Researcher: A leucine near the target's C-terminus sits against a cluster of side chains from the nanobody's CDR2 loop. The target is UPF0235 protein FJ288_00640, from unclassified Planctomycetota.

Target sequence: MAEIVRAHAAGAVLAVKVVPGSSRERVVGPLGERLKVAVRKPAEKGAANKAVCVLVAEALGLRHGDVEVLRGRARPEKDLLIRGVSPAEALRRLLTQPAEY

Starting nanobody: QGQLVESGGGLVQPGGSLRLSCADAGSVNGFLVKGWYRQAPGKERELVARISVLNVIEYADFVKGRFTISRDNAKSTLYLQMNSLKPEDTAMYYCAKIKGRLGGRSYSYWGQGTRVTVSA

Here is the predicted structure of the unmutated complex.
Amino acid sequence: MAEIVRAHAAGAVLAVKVVPGSSRERVVGPLGERLKVAVRKPAEKGAANKAVCVLVAEALGLRHGDVEVLRGRARPEKDLLIRGVSPAEALRRLLTQPAEY
Amino acid sequence: QGQLVESGGGLVQPGGSLRLSCADAGSVNGFLVKGWYRQAPGKERELVARISVLNVIEYADFVKGRFTISRDNAKSTLYLQMNSLKPEDTAMYYCAKIKGRLGGRSYSYWGQGTRVTVSA
């Protein structure tokens, strides 16, 4: 569980497995040591990469530019760099809801 | 919009069981947490159980092992199995899903609720 989110000098790294070409975009659930994420965009030429970063940024309440692919641009298994959020805070957001309105 | 639809409520005797379902047909993406909340007449809405996208589960203290939350990812359906029901469990039960917002706040989407009545 903690292995899904790891430390990085600029913030945190989230390990995902991306399913492209899906009918709905979702953060699906754990798959081994990765978080399964479904996006509508196909796998071609970075379209799925951009879509997964946008989806994850929105899910975590971050700006779209705060998430980028660090490793695995050409593979379903990707490491996403999450800037400006500690590993503990990123994990906390994945585990529980923040207090709310 | 959020399009959460609860079902499975009803009238049941103390000690009985009910299974609540929550279908999520909504178009809003990026939810990380789903849960069940309840509100009894004259009381504040309170957490019953919630489950994260990492399958980490939290139950309110009053549940004491009587209820089980689960989800079917393929059908985007959330469940609450309620056993050993007591009169104090009588309430409107709501399904919710939660998305992050800038600044670390969150956004909650709610269904219309399903009524559970536990009486002799």

How does the pair fit together?

Modeller: Every structure and binding change here is computed by a prediction model, not measured. Numbering sequentially along each chain, that leucine is target L95. CDR1 lies against target E25, V27, A59 and L94, while CDR3 reaches target A59, L62, R63, Q97 and P98. Each mutant is made from and compared with the reference, the best design so far.

Researcher: Take V33->Y with R105->G. V33 in CDR1 rests on target T96, and R105 in CDR3 grazes target Y101.

Modeller: Predicted affinity falls sharply, and the mutant has no reliable placement on the target. Tyrosine may be too bulky beside target T96, but this pair doesn't separate the two effects.

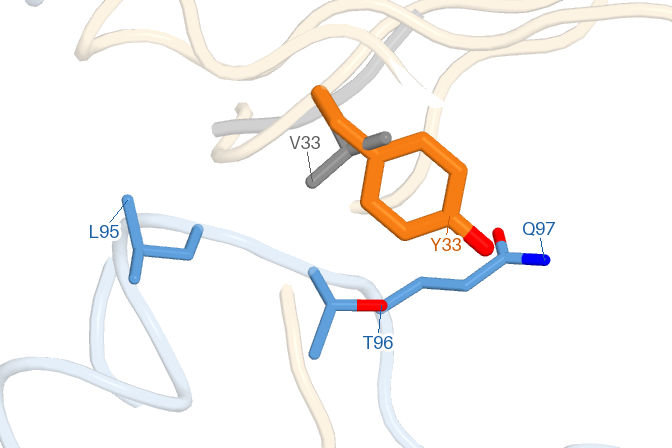
V33->Y overlaid on the reference pose near target L95, T96 and Q97, with the old side chain gray, the new one orange and target residues blue. In every panel, a dashed line is a polar contact in that particular model; the text follows the consensus of the predictions, so the two can differ.

Researcher: What about L54->I? That CDR2 leucine touches target M1, L94 and L95.

Modeller: Predicted binding is greatly reduced, and the new contacts are uncertain. Isoleucine is just as hydrophobic but branches closer to the backbone, so shape probably matters here.

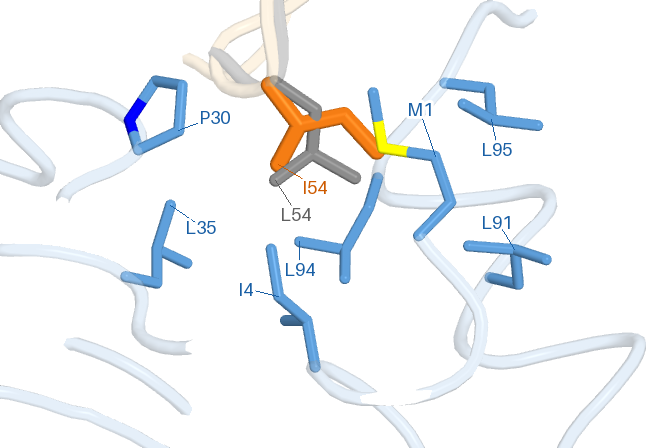
L54->I among target M1, L35, L91, L94 and L95.

Researcher: Nearby, S52 sits against target L95. How does S52->L fare?

Modeller: It is expected to hurt badly. No dependable complex emerges. Although the target surface is hydrophobic, there may be room only for a small side chain.

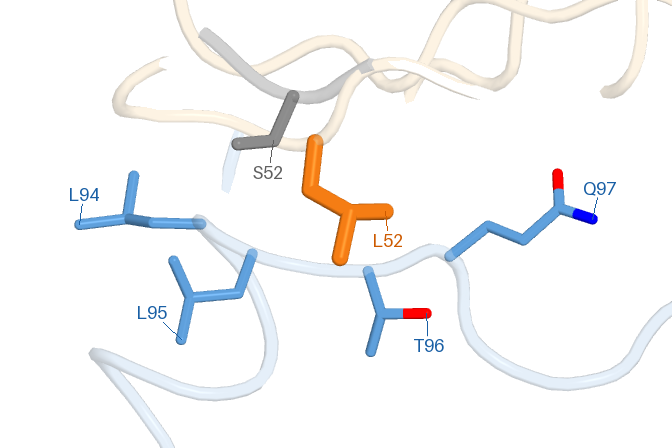
S52->L overlaid on the reference pose beside target L94, L95 and T96.

Researcher: Suppose L54->F, at the contact with target M1, L94 and L95, comes with R101->K in CDR3, where the arginine brushes target G61.

Modeller: Predicted affinity drops steeply, leaving the binding geometry unresolved. The lysine could contribute, but this and the isoleucine mutant both suggest a site suited to leucine's shape.

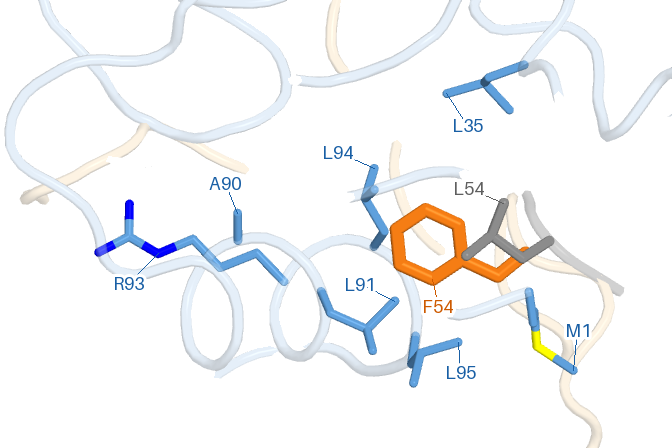
L54->F overlaid on the reference pose near target M1, L91, L94 and L95.

Researcher: And V33->Y with S52->Y? The original residues touch target T96 and L95, respectively.

Modeller: The loss in predicted binding is large, and the nanobody cannot be placed with confidence. Two aromatic rings plausibly crowd this stretch of the target.

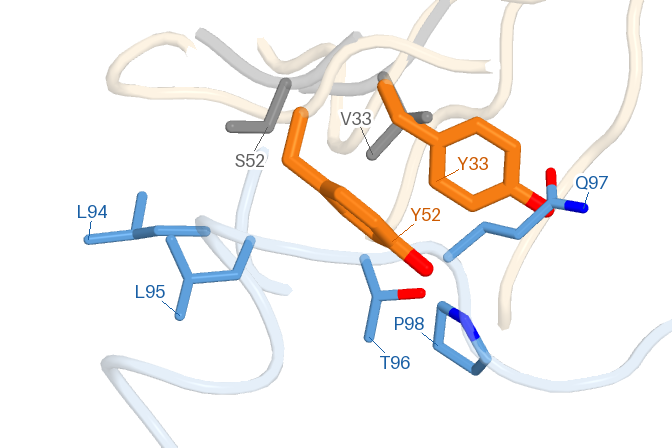
S52->Y and V33->Y overlaid on the reference pose along target L94 to P98.

Researcher: V56 in CDR2 meets target M1 and L95, while G103 in CDR3 skims target G61. What do V56->L and G103->S do?

Modeller: Predicted binding is reduced, with no trustworthy arrangement to inspect. Leucine may be too long, or serine may restrict a turn that glycine allows.

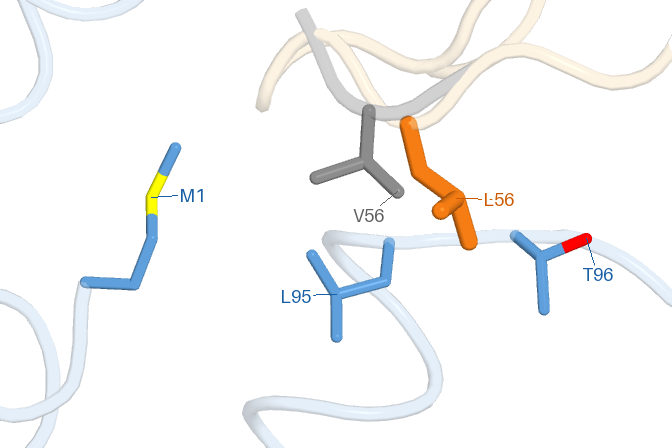
V56->L next to target M1, L95 and T96.

Researcher: Consider R101->L with G104->Y in CDR3. R101 lightly touches target G61, and G104 just reaches target R93 and P98.

Modeller: Together they are expected to hurt severely. The mutant's placement is uncertain, and those faint original contacts don't explain the loss. A change in loop shape is possible.

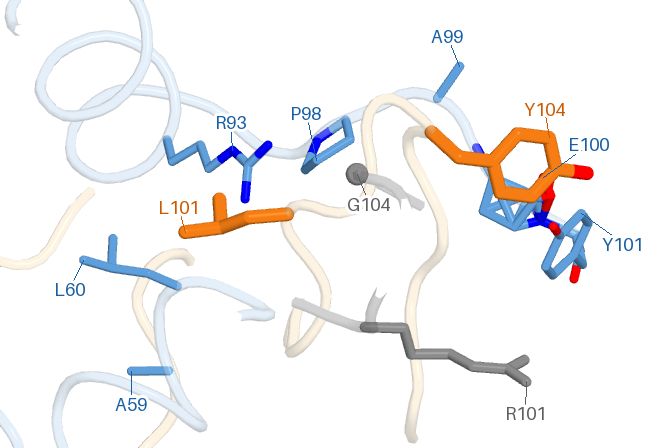
R101->L and G104->Y overlaid on the reference pose near target L60, R93, P98 and Y101.

Researcher: Back in CDR2, V53 leans on target V27. What happens with V53->F?

Modeller: Predicted affinity falls a long way, and no convincing fit appears. The ring probably needs more space than this hydrophobic patch offers.

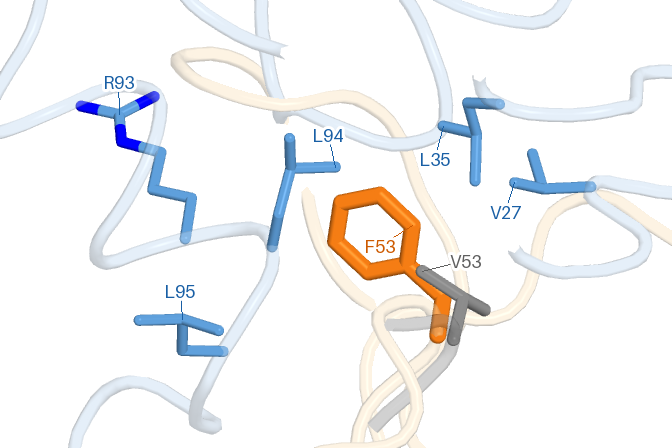
V53->F overlaid on the reference pose by target V27, L35 and L94.

Researcher: How about N55->F with R105->W? N55 in CDR2 lies on target P30, and R105 grazes target Y101.

Modeller: Predicted binding weakens. F55 still meets target P30, while W105 finds no consistent partner. Binder N29 gains contact with target L55, but framework R71 loses its hydrogen bond to the backbone of target V28. That loss may outweigh anything the rings add.

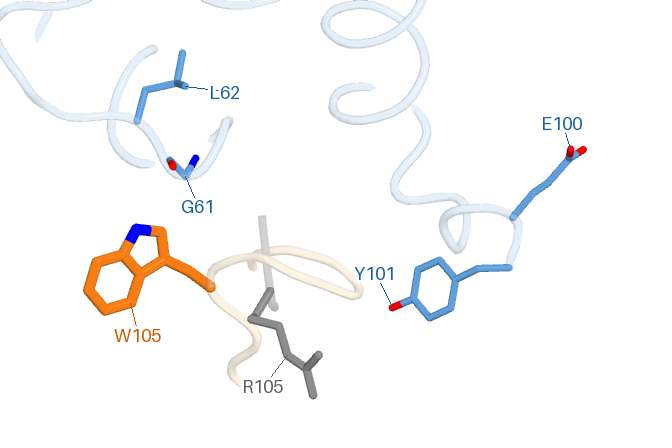
R105->W with target G61, L62, E100 and Y101.

Researcher: K99 in CDR3 only brushes target E58. What does K99->V do?

Modeller: It greatly lowers predicted affinity, and the complex is poorly defined. So slight a contact explains little. Lysine may offer longer-range attraction to the glutamate, or support the loop's shape.

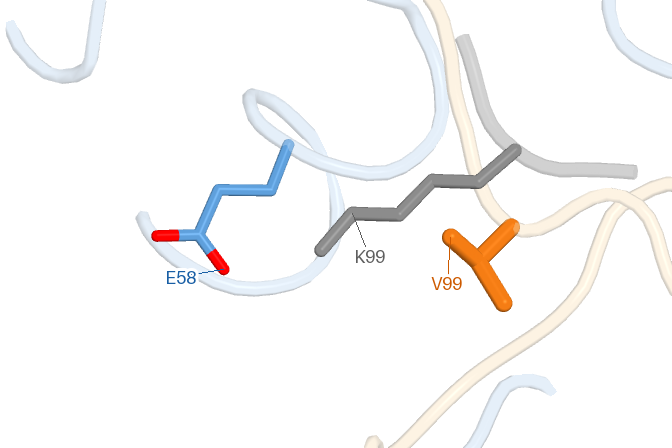
K99->V beside target E58.

Researcher: Now G30->A with G100->T. G30 in CDR1 skims target L55 and A59, and G100 in CDR3 shares a backbone-to-backbone hydrogen bond with target A59.

Modeller: Predicted affinity rises, and this mutant replaces the starting design as the reference. A30 nestles against target E58 and A59, while T100 trades the hydrogen bond for contact with target L60. Binder S27 gains a backbone hydrogen bond with target E25. Closer packing along the helix may help, though either mutation could be responsible.

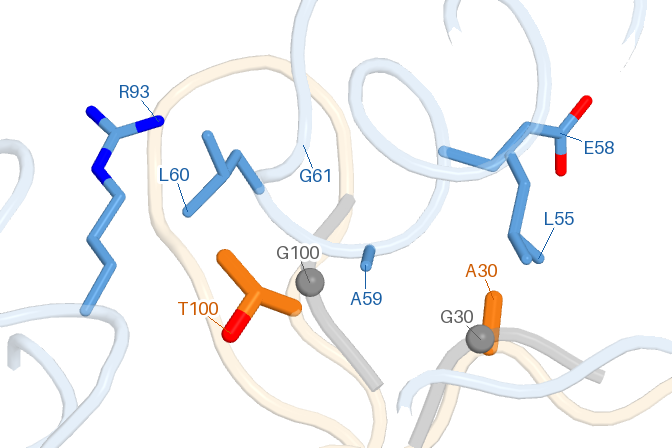
G30->A and G100->T near target L55, E58, A59 and L60.

Researcher: What of F31->Y in CDR1 with R105->G? Neither residue holds a steady target contact in this reference.

Modeller: Predicted binding is improved, so both are carried forward. Neither new residue engages the target consistently. Elsewhere, binder V53 gains target L35 and binder T100 gains target G61 and R93, while binder G26 loses its backbone hydrogen bond to target R24. The benefit is presumably indirect. Since R105->G is tolerated here, V33->Y looks the likelier problem in their earlier pairing.

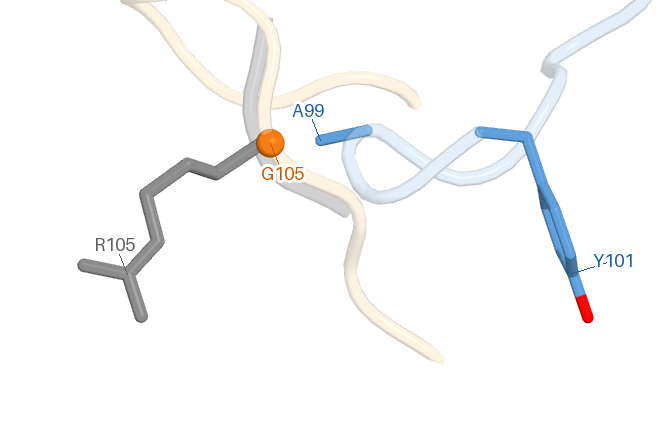
R105->G with target A99 and Y101.

Researcher: T100 now touches target L60, G61 and R93. What follows from T100->G?

Modeller: Predicted affinity rises, making this the reference. G100 regains its backbone hydrogen bond with target A59. In the framework, Y37 picks up target A99 and Y101, and R45 also meets target Y101. Glycine probably lets the backbone approach the helix closely. That points to G30->A as the helpful half of the earlier pair, although the surrounding sequence has since changed.

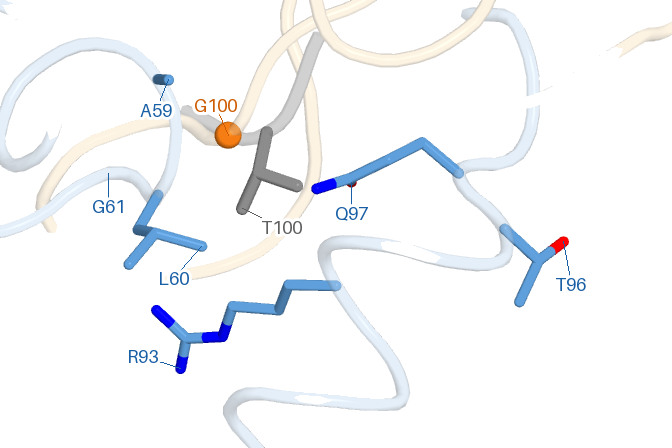
T100->G near target A59, L60, G61 and R93.

Researcher: Take V28->N with K99->Q. The binder's V28, in CDR1, rests on target E25, and K99 grazes target E58, A59 and Q97.

Modeller: Predicted binding is sharply reduced. N28 hydrogen-bonds to target R40 and the backbone of target E25, and Q99 stays peripheral. However, binder S27 loses its bond with target E25, and binder Y37 and S108 lose their packing against target A99 and E100, respectively. The new bonds may not repay those losses, and removing the lysine could matter, as K99->V suggests.

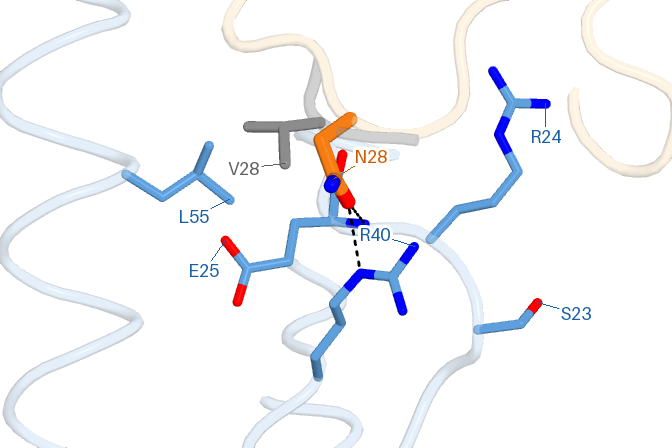
V28->N among target R24, E25, R40 and L55.

Researcher: And G26->A with N55->D? G26 in CDR1 just reaches target R24, and N55 lies on target P30.

Modeller: The pair is expected to hurt. A26 remains marginal, and D55 hardly meets the proline. Binder N29, V33 and Y37 lose contact with target R26, Q97 and A99, respectively. A charged side chain may be a poor partner for proline's nonpolar ring, but its effect isn't isolated.

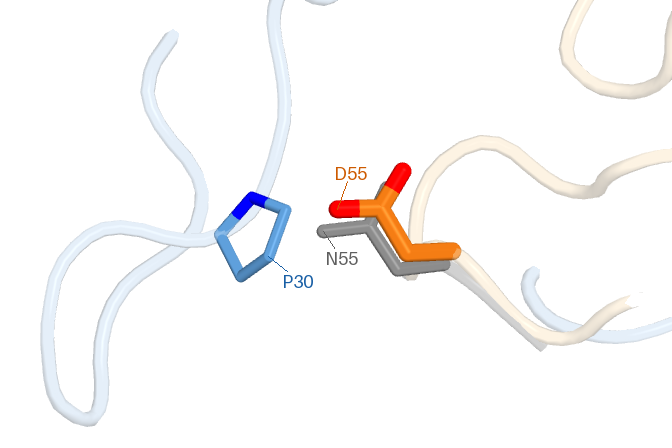
N55->D beside target P30.

Researcher: What about V28->T with N29->S in CDR1? V28 touches target E25, while N29 bonds to it backbone to backbone and leans on target R26.

Modeller: Predicted affinity falls. T28 only brushes target E25 and L55, although S29 makes backbone bonds with target E25 and V27. Binder Y37 and R45 lose their hold on the target's tail. Weaker packing seems to outweigh the added hydrogen bond.

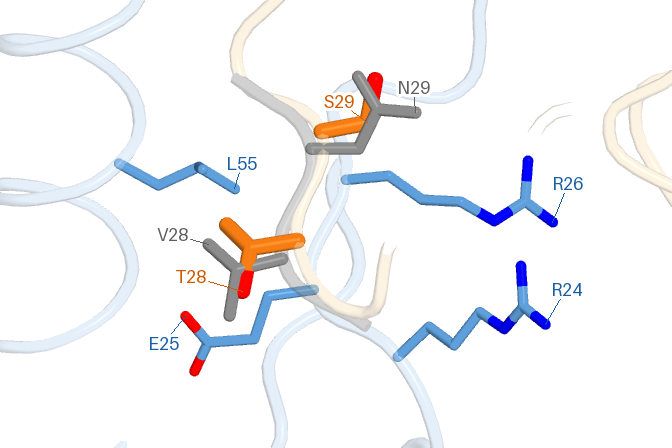
V28->T and N29->S near target R24, E25, R26 and L55.

Researcher: V53 sits against target V27 and L35. How does V53->I compare?

Modeller: Predicted binding is reduced. I53 keeps those partners and adds target V28 and G29, and binder N29 gains a backbone bond with target V27. Yet binder R50 loses its hydrogen bond to the backbone of target Q97. As with phenylalanine, extra bulk may push CDR2 out of position.

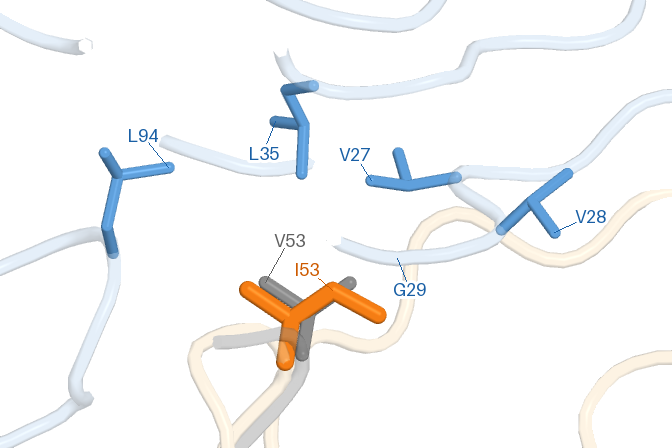
V53->I among target V27, V28, G29 and L35.

Researcher: Consider G100->A with S106->Y in CDR3. G100 and S106 hydrogen-bond to the target backbone at A59 and P98, respectively.

Modeller: Predicted affinity declines. Both bonds go: A100 touches target L60, while Y106 bonds to target R92 and lies against target T96 and P98. Binder N29, Y37 and R45 also lose packing contacts. Alanine resembles threonine in lacking the bond to target A59, which may be part of the cost, though tyrosine could share the blame.

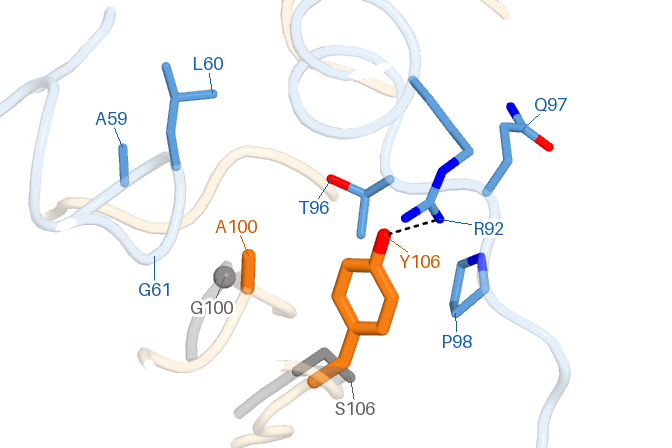
G100->A and S106->Y near target A59, L60, R92, T96 and P98.

Researcher: Which design ranks highest overall?

Modeller: The one carrying G30->A, F31->Y and R105->G, with position 100 back at glycine. Its predicted binding is far better than the starting design's, and its interface is modelled confidently.

Its sequence is: QGQLVESGGGLVQPGGSLRLSCADAGSVNAYLVKGWYRQAPGKERELVARISVLNVIEYADFVKGRFTISRDNAKSTLYLQMNSLKPEDTAMYYCAKIKGRLGGGSYSYWGQGTRVTVSA

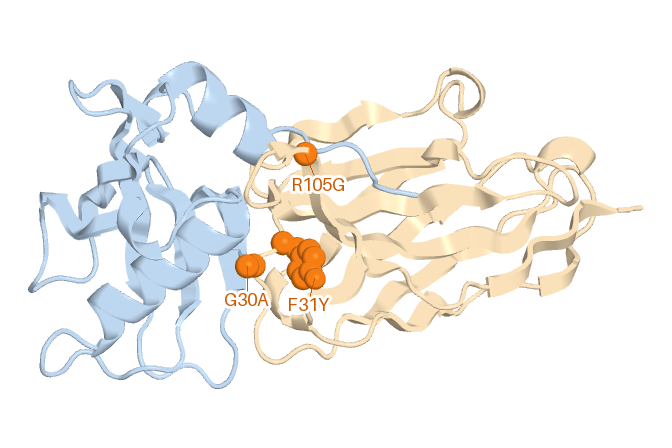
The whole final complex, with the target pale blue, the binder pale orange and side chains that differ from the start as orange spheres.

Researcher: So what does this target want from a binder?

Modeller: The predictions favor closely fitted aliphatic side chains on the target's V27, L35, L94 and L95 patch. Binder L32, V53, L54 and V56 supply them, with a small S52 and compact V33 alongside and neutral N55 on target P30. Around target A59, they favor alanine at binder position 30 and glycine at 100, whose backbone makes the hydrogen bond. Binder Y31 and G105 are favored as a pair, apparently indirectly.

At one edge, binder V28 and the CDR1 backbone hold target E25. At the other, framework Y37, R45 and W110 meet the target's tail, with hydrogen bonds from binder R50, S106 and S108 and a salt bridge from binder R101 to target E100.

The predictions argue against extra bulk at binder positions 52 and 53, and probably 33, against reshaping L54, and against replacing K99 despite its faint contacts. They also tend to disfavor new local contacts that come at the cost of the hold on the target's tail.